Target, L-dopachrome isomerase from Cyanophyceae (possibly a single domain of it): MPLIKLQTPLKPEPAAVEALLKSLSAALAKQVGKLEAYVMTAFEGGIPMTFAGSGDPCCYVEIKIDTPTA

Starting binder, a nanobody: QVQLQESGGGLVQAGGSLTLSCAVSGLTGVLLIAGWFRQAPGKEREFVAAIAWFFGNTYYTDSVKGRFTISRDNAKNTVFLQMNSLKPEDTAVYYCAAITVRRGIRVLDKRSYQYWGQGTQVTVSS

Structure prediction before any mutation:
Amino acid sequence: MPLIKLQTPLKPEPAAVEALLKSLSAALAKQVGKLEAYVMTAFEGGIPMTFAGSGDPCCYVEIKIDTPTA
Amino acid sequence: QVQLQESGGGLVQAGGSLTLSCAVSGLTGVLLIAGWFRQAPGKEREFVAAIAWFFGNTYYTDSVKGRFTISRDNAKNTVFLQMNSLKPEDTAVYYCAAITVRRGIRVLDKRSYQYWGQGTQVTVSS
Repeated sequence: MPLIKLQTPLKPEPAAVEALLKSLSAALAKQVGKLEAYVMTAFEGGIPMTFAGSGDPCCYVEIKIDTPTA
Repeated sequence: QVQLQESGGGLVQAGGSLTLSCAVSGLTGVLLIAGWFRQAPGKEREFVAAIAWFFGNTYYTDSVKGRFTISRDNAKNTVFLQMNSLKPEDTAVYYCAAITVRRGIRVLDKRSYQYWGQGTQVTVSS
């Protein structure tokens, strides 16, 4: 199953998260040529994060895409 | 063929105001961050402001806080930079920049930005 998971220290409003996840779901389905019924998106906010040892604003996006099958 | 098209630059007197606009077109992915950088002659391109597209969080370099405001119009895929109380030190080429989905993102770091406009000149005279 294709998956996008976004992680960030931010705690955005639930409606904004839902809008992002819906946009990511549609975009991923189109990009991989799969039905959206097989696409998963997830959000994890409000977590401590660093990038390159810095606490500057950042996020991480995990992408798992199944290879095409016959 | 993501395209970022800046407008609104020009010549303005110190203490004046300008609004920069950047229209984003040709997106094939999801826009996560839009922002503005600037480059004065002989200097490195530096971060000015950014906005988290879906969340609305804003970020500013210290020298522009309280004077510049970043905003966006979701329906038009357009980001704006309202520049008030302009100073000669703000004279630079201003670049619109954008981040779509990528693994690691550092909002303040120009290396995280994947798409760039051609730039618009802002000149502040005394």

The site spans a target helix carrying A19, L20, S23 and L24, the loop around L10 and P12, and a stretch from P57 into the strand holding C59 and V61. The binder's CDR1 and CDR2 cover the helix side, while CDR3 forms backbone hydrogen bonds along the strand. Numbering is sequential along each chain, with no antibody scheme. All structures and outcomes here are computed predictions, not measurements.

In which direction do the binder mutations F54Y, G104F and R106S together shift affinity?

Upward, by prediction. Y54 keeps the phenylalanine's contacts with target A19, L20 and S23 and adds a hydrogen bond to S23. G104 hardly reached the target, whereas F104 lies against its aromatic F51 and Y60. S106 touches target F51, as the arginine did. The new bond and added ring are both plausible contributors, but neither is tested alone. This variant becomes the working design.

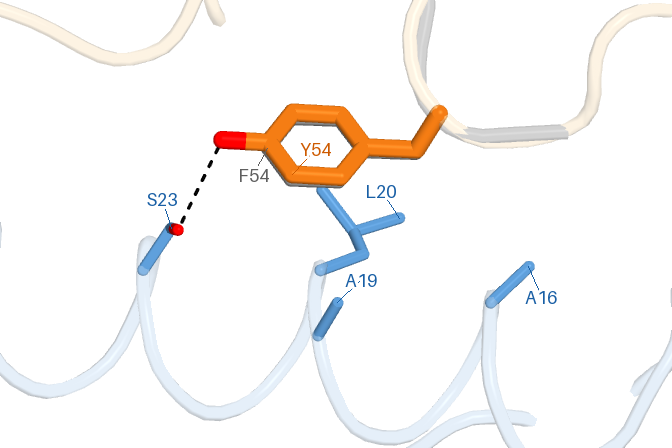
F54Y beside target A19, L20 and S23, with the old side chain in gray, the new one in orange and target residues in blue. In every panel, a dashed line is a polar contact in that particular model; the description keeps to bonds found in a majority of the models.

Is Y54R an upgrade?

No, it is a predicted downgrade, so Y54 stays. Arginine still hydrogen-bonds to target S23 and touches L20, but loses the packing against A19 and S23. A flat ring probably covers this helix face better than a flexible, charged chain.

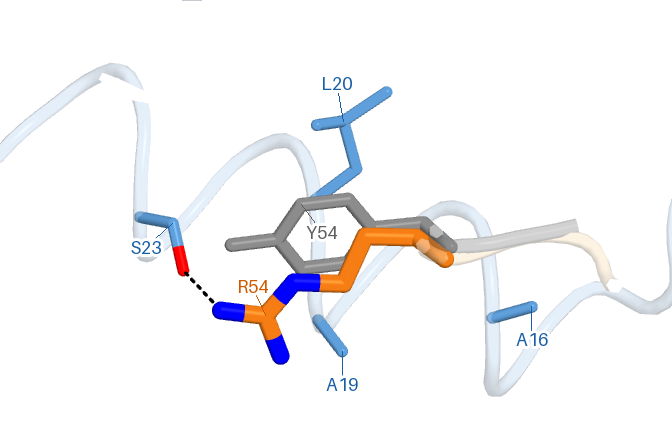
Y54R with target A16, A19, L20 and S23.

Does R103Y damage binding?

It does; modelled binding suffers, and R103 is kept. The backbone hydrogen bond to target V61 survives, but side-chain contact moves from target Y60 to I63. The arginine's fit against the Y60 ring may be worth more than the new contact.

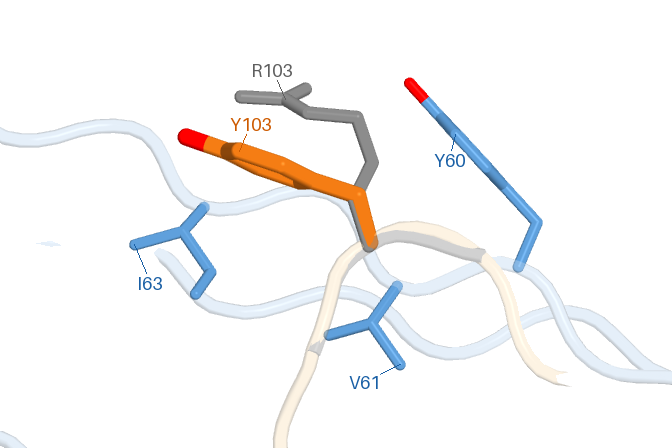
R103Y with target Y60, V61 and I63.

Would you expect L32E to loosen the binder's hold?

Yes, the predicted hold loosens sharply, and the mutation is dropped. L32, in CDR1, only grazes target L20, yet with glutamate there the binder has no reliable placement. A charge may be costly beside this hydrophobic surface, or the leucine may support the binder's own loops.

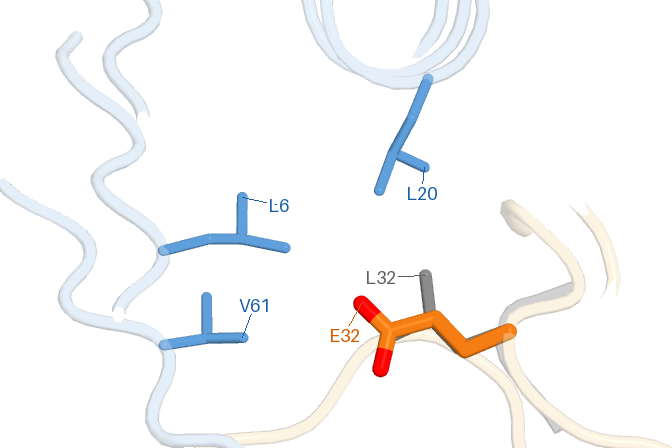
L32E with target L6, L20 and V61.

Does V101F improve on the working design?

No, it is a large predicted downgrade, so V101 remains. Valine touches target I4, and phenylalanine extends that to L24, V61 and I63. The added hydrophobic contacts do not explain the loss, though the ring may be too bulky to sit there comfortably.

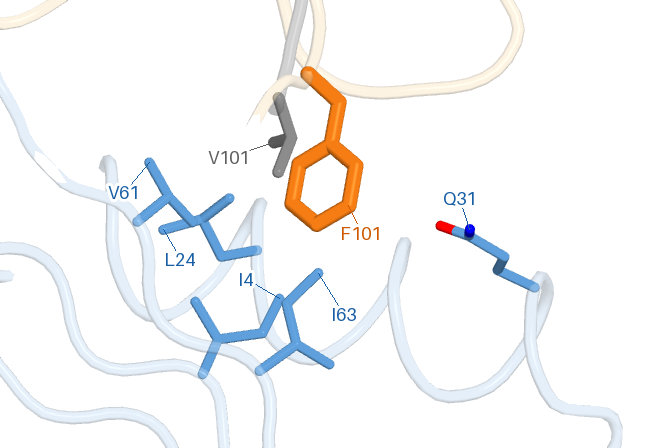
V101F with target I4, L24, V61 and I63.

Which way does Y54G move affinity?

Downward, as computed, and the tyrosine stays. Glycine gives up the contacts with target A19, L20 and S23, hydrogen bond included, leaving only a faint brush with A16. This again suggests that the ring's coverage of the helix matters.

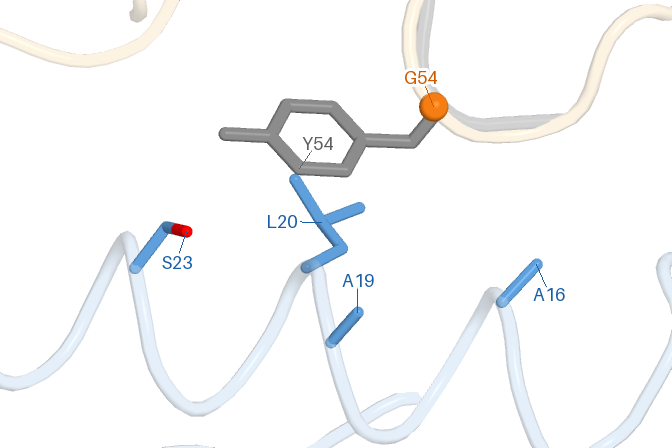
Y54G with target A16, A19, L20 and S23.

Is I105K an upgrade?

No, it is a severe predicted downgrade and is discarded. I105 rests against target C59 and pairs with it through the backbone; the lysine variant finds no dependable binding position. Isoleucine is nonpolar and favors strand conformations, so a flexible, charged replacement could upset both roles.

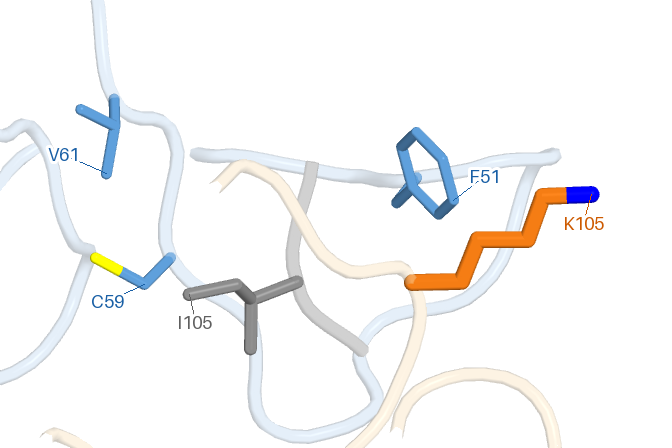
I105K with target F51, C59 and V61.

Do Y54N, F55V and L108G together damage binding?

They do; predicted binding suffers badly, and none is kept. Before the change, Y54 covers the target helix, F55 nestles among target P12, A16, V17, L20 and F43, and L108 meets target D56 and P57. Afterward, the complex cannot be modelled with confidence. Each mutation removes nonpolar surface, but their shares of the loss are unknown.

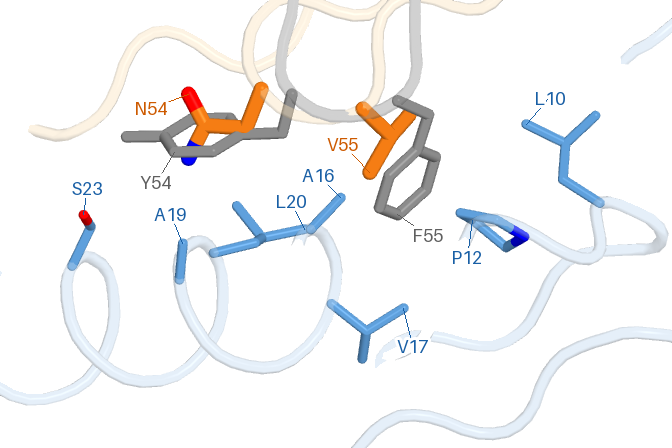
F55V and Y54N with target P12, A16, V17, L20 and S23.

Would you expect V101L, I105T and L108I to loosen the hold?

Yes, greatly in the model, so the working design stands. L101 adds target I63 to the I4 contact, but T105 loses the backbone bond to target C59 and scarcely reaches it. I108 has no consistent contact where leucine met target D56 and P57. Binder R103 and F104 also leave target Y60, suggesting that these modest swaps collectively unseat CDR3.

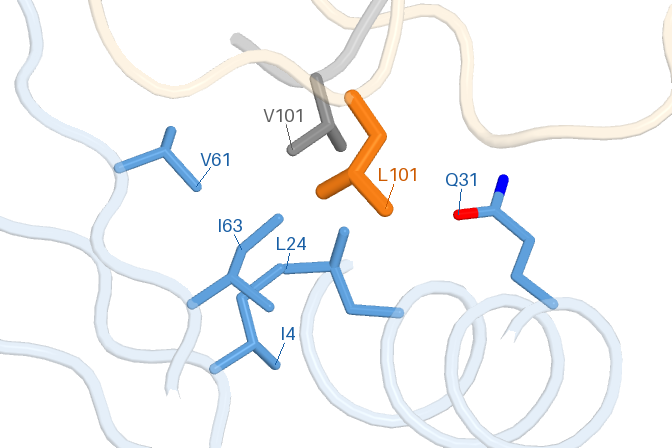
V101L with target I4, L24, V61 and I63.

Does F55W improve on the working design?

No, it is a predicted downgrade, and F55 stays. Tryptophan gains target T8 and L10 but loses V17, retaining P12, A16, L20 and F43. Elsewhere, binder L32 settles against target L20, while binder N57 and V101 lose target L10 and I4, respectively. The larger ring seems to shift the binder at its neighbors' expense.

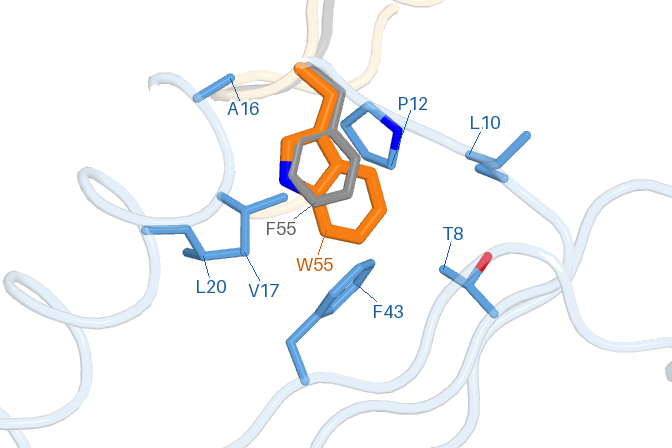
F55W with target T8, L10, P12, V17, L20 and F43.

In which direction do L32E, Y54P and R103F shift affinity?

Steeply downward, by prediction, and all are set aside. No trustworthy arrangement emerges to replace Y54's contacts with the target helix or R103's with target Y60 and V61. L32E already had this effect alone, so the variant says little about the other mutations.

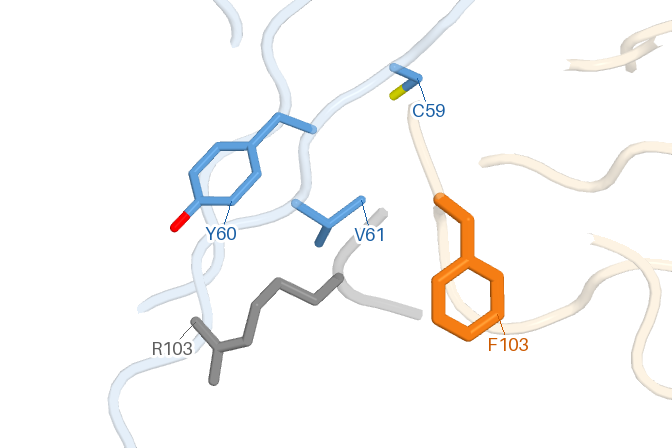
R103F with target C59, Y60 and V61, the variant laid onto the earlier design's pose.

Is N57F an upgrade?

Yes, a predicted upgrade, and it joins the working design. In CDR2, asparagine touched only target L10, while phenylalanine lies along L10, K11 and P12. Leucine, proline and the hydrocarbon part of lysine offer a nonpolar surface that likely suits a ring better than a small amide.

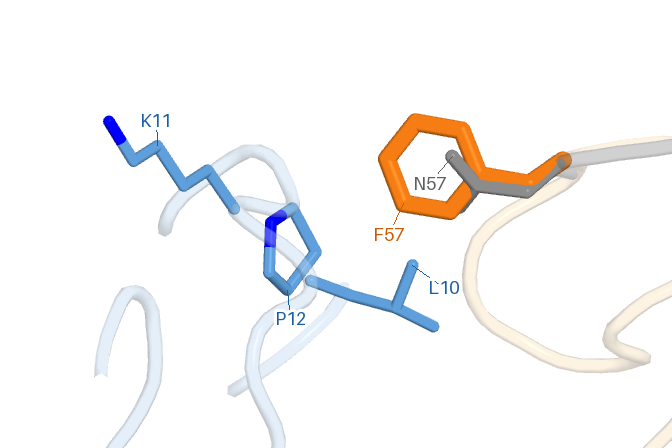
N57F with target L10, K11 and P12.

Does R102I damage binding?

It does; computed binding suffers heavily, so R102 remains. Arginine makes only glancing contact with target V61. Isoleucine instead meets target L24, and binder F57 loses target K11. These changes hardly explain so large a drop, though the arginine might help shape CDR3.

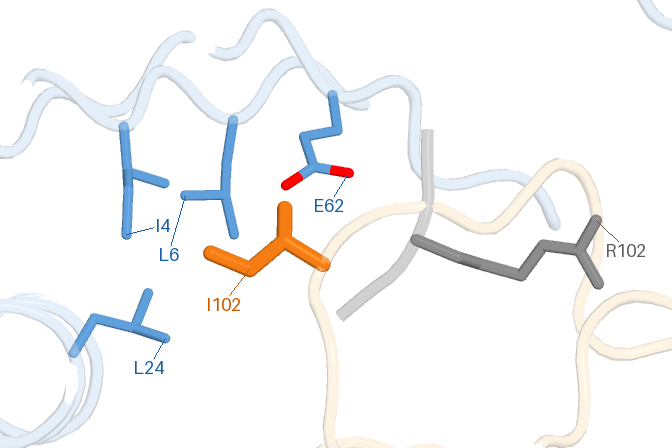
R102I with target I4, L6, L24 and E62.

Would you expect V30L, S106N and L108F to loosen the hold?

Yes, the predicted hold loosens greatly, and none carries forward. L30 still meets target S23 and L24, and F108 still meets target D56 and P57. N106 keeps target F51 and gains contact and a hydrogen bond with D56. The contacts do not account for the result, although each new side chain is larger and crowding is possible.

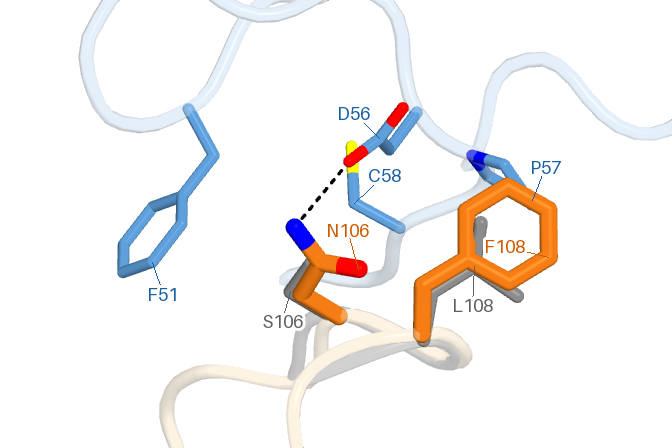
S106N and L108F with target F51, D56, P57 and C58.

Do F55P, S106Y and V107T improve on the working design?

No, they are a large predicted downgrade and are dropped. The binder's position becomes too uncertain to assign contacts. Proline removes the F55 ring from its hydrophobic niche, tyrosine adds bulk where S106 met target F51, and threonine adds polarity where V107 touched and backbone-bonded to target P57. Any of these could contribute.

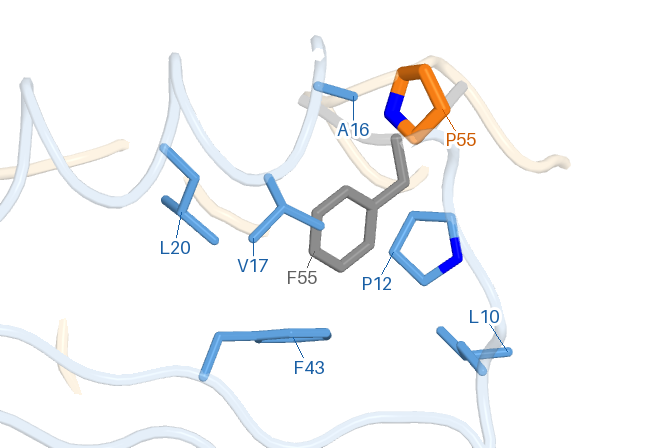
F55P with target P12, A16, V17, L20 and F43, the variant laid onto the earlier design's pose.

Which way do Y54N, Y59G and F104W move affinity?

Far downward in the prediction, leaving the working design unchanged. No convincing docked structure results. The variant removes the rings that met the target helix and target P57, and enlarges the one against target F51 and Y60. These effects cannot be separated.

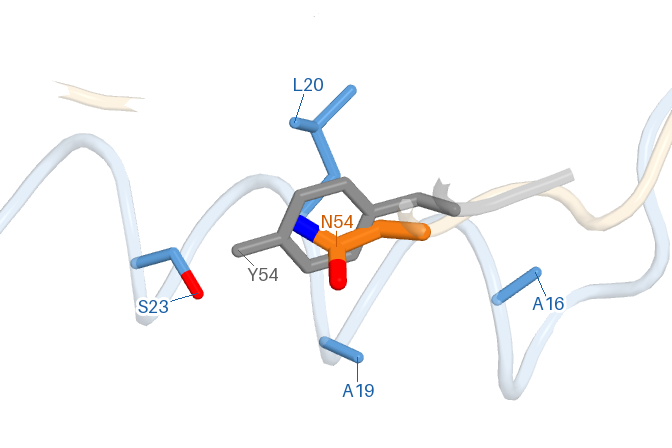
Y54N with target A16, A19, L20 and S23.

The best design overall carries F54Y, N57F, G104F and R106S. It is predicted to bind better than the start, with moderate confidence in its modelled interface.

Its sequence: QVQLQESGGGLVQAGGSLTLSCAVSGLTGVLLIAGWFRQAPGKEREFVAAIAWYFGFTYYTDSVKGRFTISRDNAKNTVFLQMNSLKPEDTAVYYCAAITVRRFISVLDKRSYQYWGQGTQVTVSS

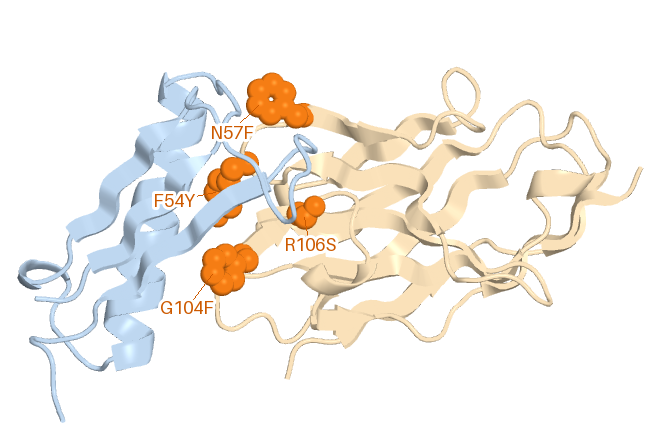
The whole final complex, with the target pale blue, the binder pale orange and side chains that differ from the start as orange spheres.

What does this target want from a binder?

The predictions favor aromatic side chains in CDR2: tyrosine at 54 to cover the target helix and hydrogen-bond to S23, phenylalanine rather than tryptophan at 55 between the helix and P12, and phenylalanine at 57 along target L10 to P12. Binder V30 and Y59 add contacts, though neither is tested alone.

In CDR3, they favor preserving the backbone bonds from binder R103, I105 and V107 to target V61, C59 and P57. That goes with a compact valine at 101, arginines at 102 and 103, and nonpolar isoleucine at 105. F104 against target F51 and Y60, a small S106, and L108 beside target P57 are supported only by combined changes.

The predictions argue against glutamate at binder position 32, lysine at 105, losing the ring at 54, and extra bulk at 55 or 101, even when that bulk reaches more of the target.